User: The target is the non-heme iron oxygenase ferredoxin subunit from a Gemmatimonadota bacterium.

Target sequence: MRLWRSSEVSRSRAAGSQSSRVRVASADEIPPDTLRAVATDVGPVVLVNLDGDIYALEDRCSHQDYPLSAGEVEDGEVECAFHGARFDVCTGRATQLPAVVPVRTFPVEVQGGEVFIRLD

Starting nanobody, numbered sequentially along the chain: QVQLVESGGGLVQAGGSLRLSCAASGFNVEILKMAWYRQAPGKEREWVAAINLILDKTRYADSVKGRFTISRDNAKNTVYLQMNSLKPEDTAVYYCNVLVLLPSFSTEDYWGQGTQVTVSA

This is the structural model for those sequences.
Amino acid sequence: MRLWRSSEVSRSRAAGSQSSRVRVASADEIPPDTLRAVATDVGPVVLVNLDGDIYALEDRCSHQDYPLSAGEVEDGEVECAFHGARFDVCTGRATQLPAVVPVRTFPVEVQGGEVFIRLD
Amino acid sequence: QVQLVESGGGLVQAGGSLRLSCAASGFNVEILKMAWYRQAPGKEREWVAAINLILDKTRYADSVKGRFTISRDNAKNTVYLQMNSLKPEDTAVYYCNVLVLLPSFSTEDYWGQGTQVTVSA
């Protein structure tokens, strides 16, 4: 069993990140303060552009399964269109009733104008 | 069959106005949002304006705020883009985009074929 140096740990983490990420959109397809749903192997994911930074959440309100992509972004939160639930875009935490359960978030990387997310 | 038909484009002098329409037909599912995008020759397609039909919220790109207004006519399943104080920089093909709610509770978008707007100096 060989020990690895710090650089090997860094390479290993980078390789793990690269092996699990999926390209889902061009960044140009998600204007600032908008949402865009994308299909993935784990179900629909909504991409949110908050002030030029892209975030990814499961595209399902935890209250009643309606897609978050039907809503809007306001003040760093996604508002569900159907019952007024809100979630923090960065963390997925429920921030306004009737939602109480967070939604799943996915790590995002933008490289060369392309949006990648990790589904694992 | 689902169709999106844009109309109202044309040639207009700078400072003039045009009103674009996007008529949606054949949709048997709920329409959630409608938006306008544009693409000038040699440039990337850019978002212009959007309306959320459930929340009644409108949004505009900074380049068109105060000059363009998106609105809807629920009776005709149609949205409009009123474009005032037009500039040569507004010259582009304008595309309608519609987001619908599928029975599976996922969303899907549709694009029209586009309508040309040309603003002469």
């Amino acid at each position: 069993m060989r020990l690895w140096r710090s650089s090997e740990v860094s390479r290993s983490r980078a390789a793990g990140s690269q092996s699990s990420r999926v390209r889902v959109a061009s960044a140009d397809e998600i204007p600032p303060d908008t949402l865009r749903a994308v299909a993935t192997d784990v179900g629909p994911v909504v991409l949110v552009n908050l002030d030029g930074d892209i975030y990814a959440l499961e595209d399902r309100c935890s209250h009643q399964d309606y897609p978050l992509s039907a809503g809007e972004v306001e003040d760093g939160e996604v508002e569900c269109a159907f019952h007024g639930a809100r979630f923090d875009v960065c963390t997925g935490r429920a921030t306004q009733l009737p939602a109480v359960v967070p939604v799943r978030t996915f790590p995002v990387e933008v490289q060369g104008g392309e949006v990648f997310i990790r589904l694992d | 069959q689902v169709q999106l038909v844009e109309s109202g484009g044309g040639l207009v002098q700078a400072g003039g106005s045009l009103r674009l329409s996007c008529a949606a037909s054949g949709f048997n599912v709920e329409i959630l949002k409608m938006a306008w995008y544009r693409q000038a020759p040699g440039k990337e397609r850019e978002w212009v304006a959007a309306i959320n039909l459930i929340l009644d919220k409108t949004r505009y790109a900074d380049s068109v705020k105060g000059r363009f207004t998106i609105s809807r006519d629920n009776a005709k399943n149609t949205v409009y883009l009123q474009m005032n104080s037009l500039k040569p920089e507004d010259t582009a093909v304008y595309y309608c985009n519609v987001l619908v709610l599928l029975p599976s509770f996922s969303t899907e978008d549709y694009w029209g074929q586009g309508t040309q707007v040309t603003v002469s100096a």

Expert: All structures and binding effects here are predictions from modeling rather than measurements.

User: How does the nanobody's Leu101→Met variant bind compared with the starting design?

Expert: It is predicted to bind more tightly, and becomes the baseline. In CDR3, Leu101 rests against the target's Tyr66 and Pro67. Methionine keeps those contacts and also reaches Phe82, so its longer, flexible side chain probably fills this hydrophobic patch better.

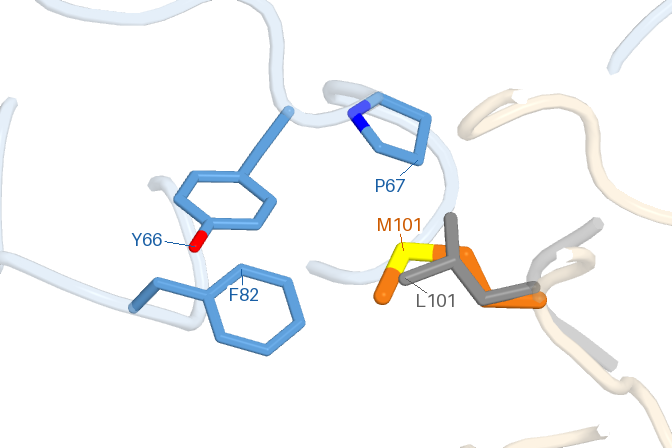
Leu101→Met, with the old side chain in gray, the new one in orange, and target residues Tyr66, Pro67 and Phe82 in blue. Dashes in these pictures mark polar contacts in a single prediction; the text goes by what most predictions agree on, which may be fewer bonds.

User: Does binding get better or worse with Glu30→Ile in CDR1?

Expert: Most likely neither, so the baseline stays. Glu30 only grazes the target's Phe82, and isoleucine finds no lasting partner. A hydrophobic side chain has little to offer if it cannot reach the surface.

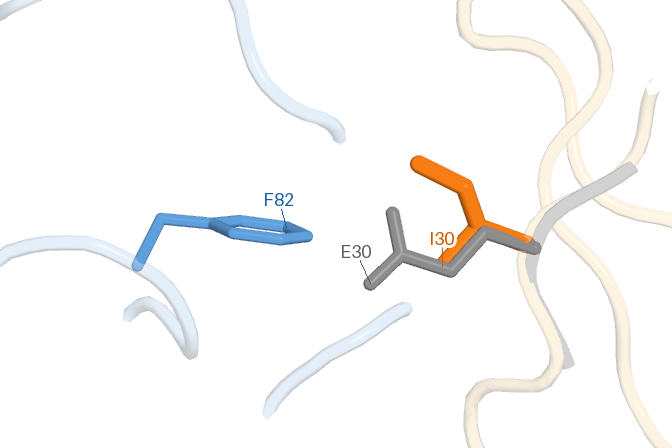
Glu30→Ile beside the target's Phe82.

User: Is Leu55→Lys in CDR2, together with Leu99→Arg in CDR3, helpful or harmful?

Expert: Harmful, by prediction, and the pair is dropped. Leu55 lies against the target's Gly71, Glu72, Glu79 and Ala81, whereas lysine merely skims the stretch from Ala81 to Gly84. Position 99 goes from brushing the target's Ser69 to hydrogen bonding with the backbone of Leu35 and Ser69. The nanobody shifts, and its Lys33 loses its hold on Ser69 and Ala70. This candidate cannot separate the effects of the two mutations.

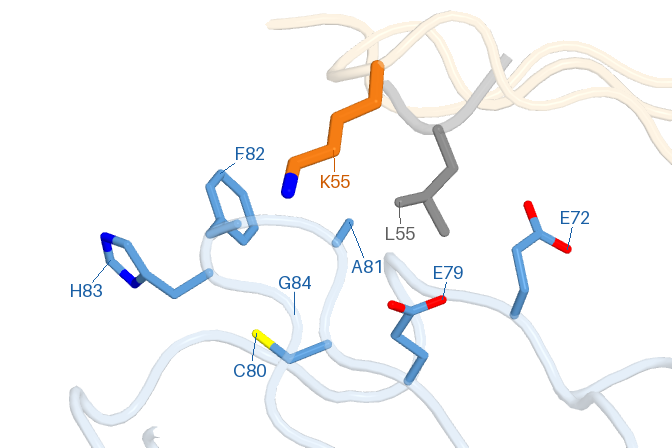
Leu55→Lys with target residues including Glu72, Glu79, Ala81 and Phe82.

User: What is the expected outcome of Arg59→Lys in CDR2?

Expert: Probably unchanged binding, so arginine stays. Arg59 leans on the target's Asp33 and hydrogen bonds to its backbone. Lysine keeps that bond and adds one to the Val73 backbone and a salt bridge with Glu72, while the nanobody's Asp109 loses its salt bridge to the target's Arg36. Either long, positive side chain seems to suit this acidic area.

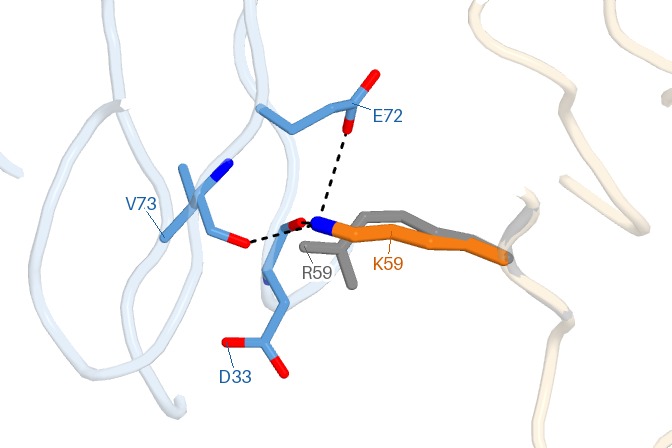
Arg59→Lys near the target's Asp33, Glu72 and Val73, with the old binder overlaid on the new pose.

User: Would you call Ser106→Thr in CDR3 affinity-enhancing, affinity-reducing or neutral?

Expert: Affinity-enhancing in the models, and it joins Met101 in the baseline. Ser106 has no stable contact, and threonine only brushes the target's Pro44, which hardly explains the gain. Its branched side chain might help steady the loop.

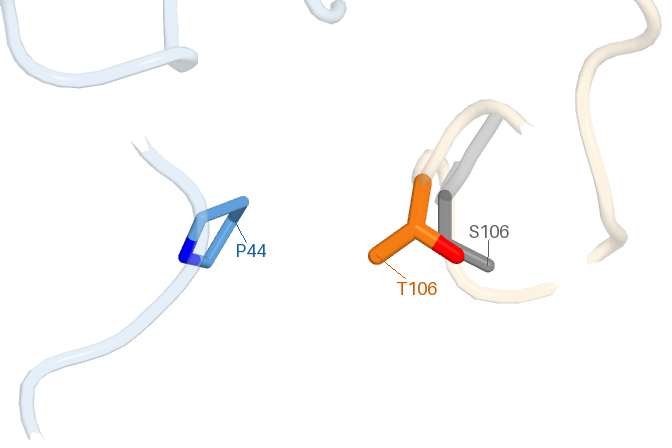
Ser106→Thr beside the target's Pro44.

User: How does the Met101→Arg variant compare with the baseline?

Expert: It is predicted to bind far more weakly, so methionine stays. Arginine still meets the target's Tyr66 and Pro67 but loses Phe82. The nanobody's Glu30 gains a hydrogen bond to Tyr66, while its Thr107 loses one to Ser69 and its Trp47 leaves Pro31. A charge is probably costly in this hydrophobic patch.

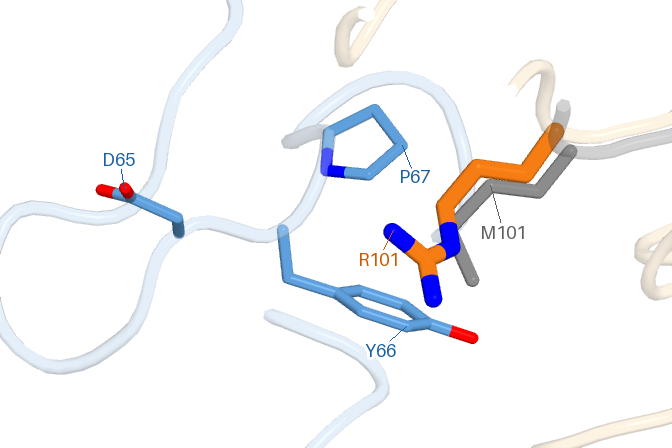
Met101→Arg near the target's Asp65, Tyr66 and Pro67, with the old binder overlaid on the new pose.

User: Does binding get better or worse with Ile54→Leu and Arg59→Tyr, both in CDR2?

Expert: Worse, most likely, and neither is kept. Leu54 retains isoleucine's contact with the target's Ala81 and adds Phe82. Tyr59 rests against Glu72 but gives up arginine's charge and its hydrogen bond to the Asp33 backbone. The pose moves, taking the nanobody's Leu55 off Gly71 and its Met101 off Tyr66. Losing Arg59 is a plausible cause, but the mutations come together.

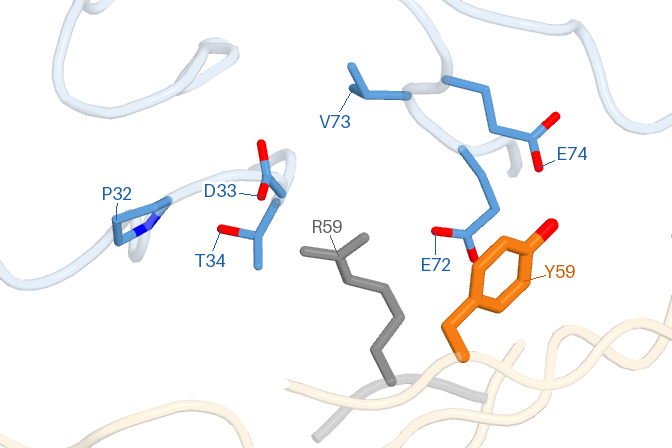
Arg59→Tyr with target residues including Asp33, Thr34, Glu72 and Val73.

User: Is Thr107→Ser in CDR3 helpful or harmful?

Expert: It is predicted to be harmful, so threonine stays. Both residues touch the target's Pro67 and hydrogen bond to Ser69, and serine even adds a bond to Asp59. The contacts therefore don't explain the loss. Threonine's methyl group may fill space or keep the hydroxyl oriented.

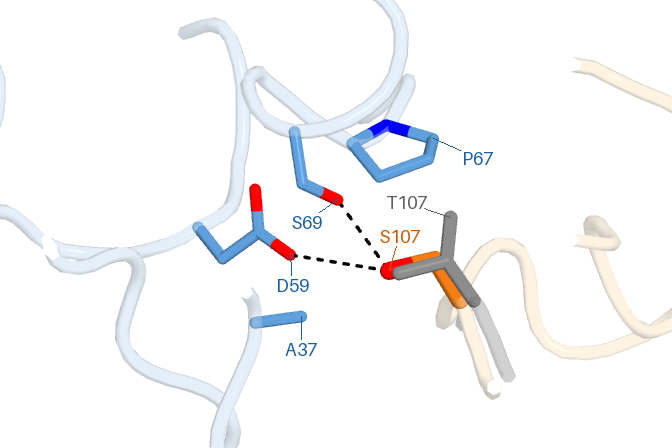
Thr107→Ser among the target's Ala37, Asp59, Pro67 and Ser69.

User: What should we expect from Leu55→Tyr?

Expert: Probably greatly diminished binding, so it is set aside. Tyrosine keeps leucine's contacts with the target's Gly71, Glu72 and Ala81 and hydrogen bonds to Glu79. However, the nanobody loses salt bridges from its Lys33 to Glu72 and from its Lys57 to Glu79. The bulky ring appears to gain its own contacts at its neighbors' expense.

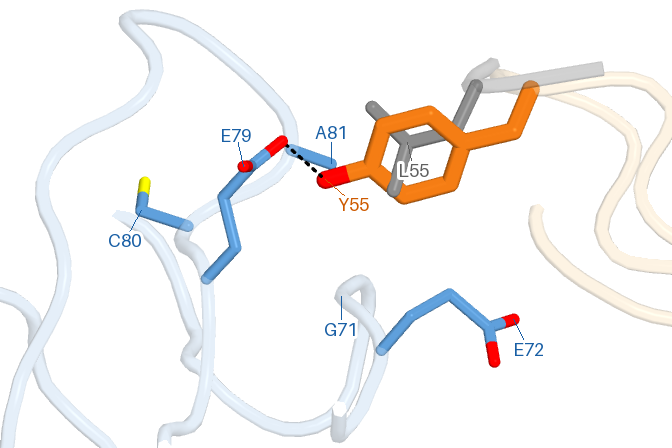
Leu55→Tyr with target residues including Gly71, Glu72, Glu79 and Ala81.

User: How would you categorize the affinity effect of Asn52→Val in CDR2?

Expert: Affinity-reducing, as modeled, and asparagine stays. Asn52 hydrogen bonds to the target's Glu72 and to the backbone of Ala70. Valine still touches Glu72 but can form neither bond, and the nanobody's Lys33 also comes away from Ala70. The framework gains contact with the target's Thr34, apparently too little to replace the polar amide.

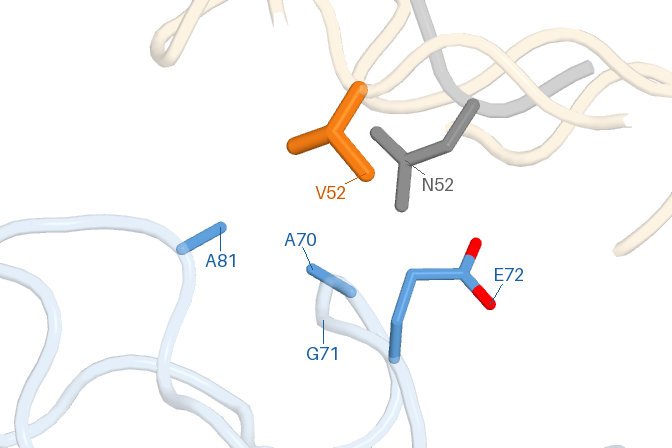
Asn52→Val beside the target's Ala70, Gly71, Glu72 and Ala81.

User: How does the Met101→Leu variant bind relative to the baseline?

Expert: More weakly, by prediction, so Met101 remains. Restoring leucine keeps the target's Tyr66 and Pro67 but forfeits Phe82, and the nanobody's Asp109 loses its salt bridge to Arg36. This mirrors the first candidate and suggests that reaching Phe82 still matters with Thr106 present.

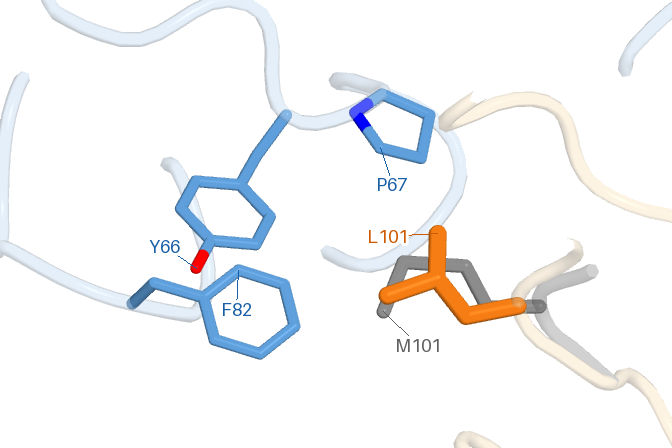
Met101→Leu with the target's Tyr66, Pro67 and Phe82.

User: With Thr106 now in place, does the Arg59→Lys variant gain or lose affinity for the target?

Expert: Most likely neither, and the baseline is unchanged. Lysine preserves the hydrogen bond to the target's Asp33 backbone and trades arginine's close fit against that residue for a salt bridge with Glu72. The two positive residues again look interchangeable.

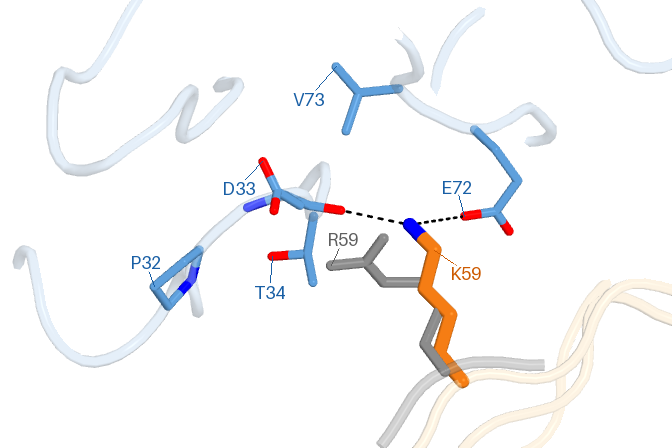
Arg59→Lys with target residues including Asp33, Glu72 and Val73.

User: Is Leu55→Met helpful or harmful?

Expert: Neither; it is predicted to be roughly neutral, so leucine stays. Methionine covers the target's Gly71, Glu72 and Ala81 as leucine does and extends to Glu79, with the surrounding salt bridges intact. A flexible, nonpolar side chain of similar size seems to fit just as well.

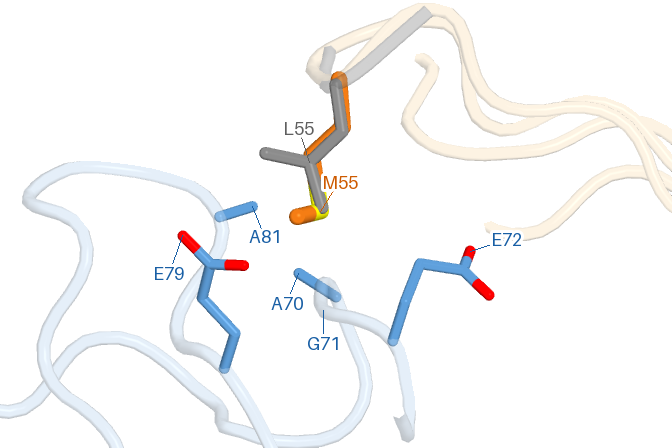
Leu55→Met with target residues including Gly71, Glu72, Glu79 and Ala81.

User: What is the expected outcome of Leu55→Lys on its own?

Expert: Probably diminished binding, so it is not kept. Lysine forms a salt bridge with the target's Glu79 and still touches Ala81, but lets go of Gly71 and Glu72. Despite the nearby acids, nonpolar coverage seems worth more here than a charge pair. This mutation could thus explain some of the loss when it accompanies Leu99→Arg.

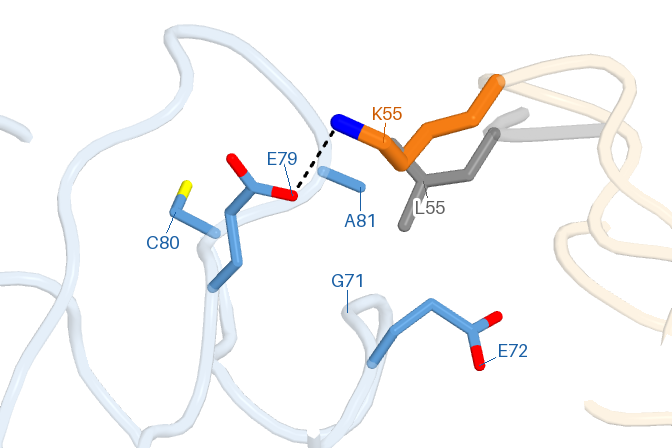
Leu55→Lys with target residues including Gly71, Glu72, Glu79 and Ala81.

User: Does Leu32→Ile in CDR1 count as affinity-enhancing, affinity-reducing or neutral?

Expert: Affinity-neutral in the models, leaving the baseline as it is. Both side chains sit against the target's Ala70, which suggests the exact branching matters little. New contacts elsewhere, including the nanobody's Tyr37 with the target's Pro31, bring no clear benefit.

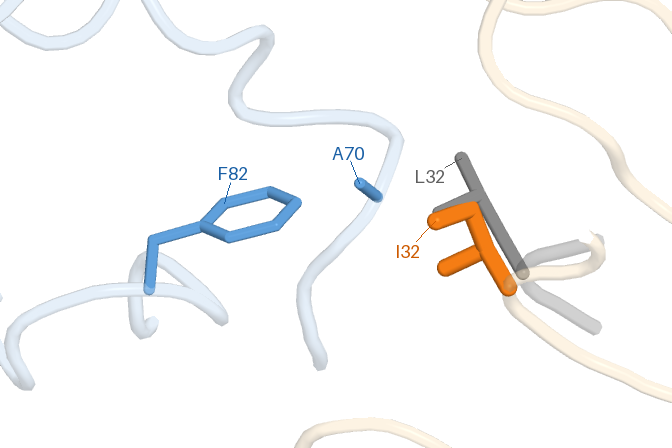
Leu32→Ile beside the target's Ala70 and Phe82.

User: How does a variant with Leu32→Val and Lys33→Arg, both in CDR1, compare with the baseline?

Expert: It is predicted to bind more tightly, and both mutations enter the baseline. Valine keeps the contact with the target's Ala70. Arginine loses lysine's contact there but retains the hydrogen bonds to the Ser69 and Gly71 backbone and the salt bridge with Glu72.

In the framework, Trp47 moves from the target's Pro31 to Asp33 and Thr34, Tyr37 meets Pro31, and Glu44 is no longer close to the like-charged Asp28. Better seating may explain the gain, though similar framework contacts appear in weaker candidates. Neither mutation can be credited alone.

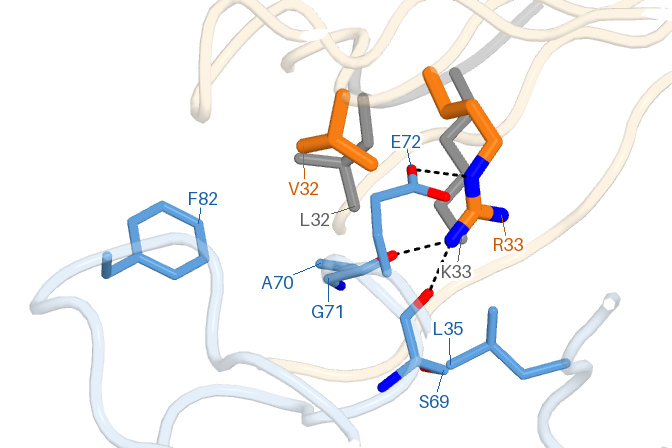
Leu32→Val and Lys33→Arg with target residues including Ser69, Ala70, Gly71 and Glu72.

User: Does binding get better or worse with Arg59→His?

Expert: Worse, most likely, so arginine stays. In this baseline, Arg59 hydrogen bonds to the backbone of the target's Asp33 and Val73 and forms a salt bridge with Glu72. Histidine offers only a hydrogen bond to Glu72, and the nanobody's Glu44 is again near the target's Asp28. Shorter and mostly uncharged, histidine probably cannot span the site as arginine and lysine do.

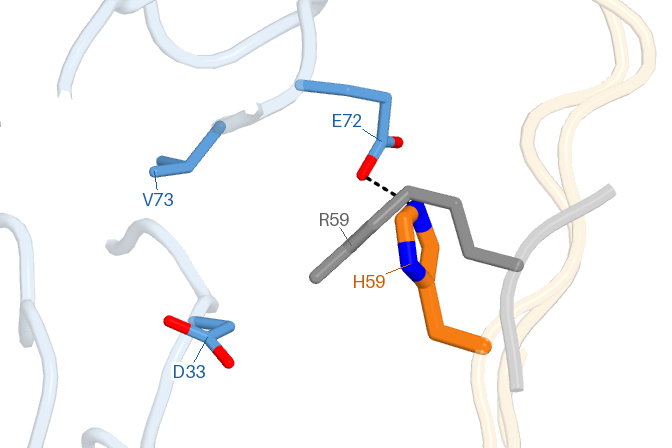
Arg59→His with the target's Asp33, Glu72 and Val73.

User: Which design comes out best overall?

Expert: The one carrying Leu32→Val, Lys33→Arg, Leu101→Met and Ser106→Thr. It is predicted to bind far better than the starting nanobody, with a confidently modeled interface.

Final sequence: QVQLVESGGGLVQAGGSLRLSCAASGFNVEIVRMAWYRQAPGKEREWVAAINLILDKTRYADSVKGRFTISRDNAKNTVYLQMNSLKPEDTAVYYCNVLVMLPSFTTEDYWGQGTQVTVSA

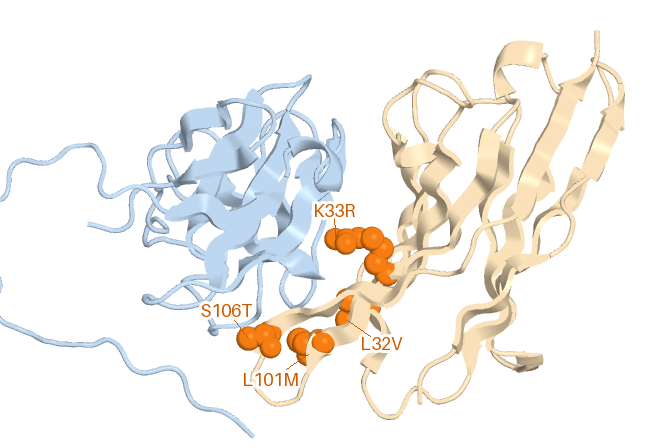
The final complex, with the target in pale blue, the nanobody in pale orange, and side chains that differ from the start as orange spheres.

User: What does this target want from a binder?

Expert: The predictions favor polar and positive side chains around the target's Glu72. The nanobody's Arg33 and Asn52 each engage both that acid and nearby backbone, position 59 does best with arginine or lysine, and Lys57 pairs with the target's Glu74 and Glu79.

Alongside these, they favor well-sized nonpolar residues: methionine at 101 to span the target's Tyr66, Pro67 and Phe82, leucine or methionine at 55 over Gly71, Glu72 and Ala81, and an aliphatic residue at 32 against Ala70. Threonine is preferred to serine at 106 and 107, for less clear reasons. In the final model, the nanobody's Ile54 and Phe105 add hydrophobic contact, while its Tyr37 and Trp47 rest on the target's Pro31, Asp33 and Thr34.

The predictions argue against a positive charge at 55 or 101, a bulky ring at 55, and giving up the hydrogen bonds at 52 or the reach and charge at 59. An added hydrogen bond or salt bridge is no assurance of a gain when it displaces contacts already there.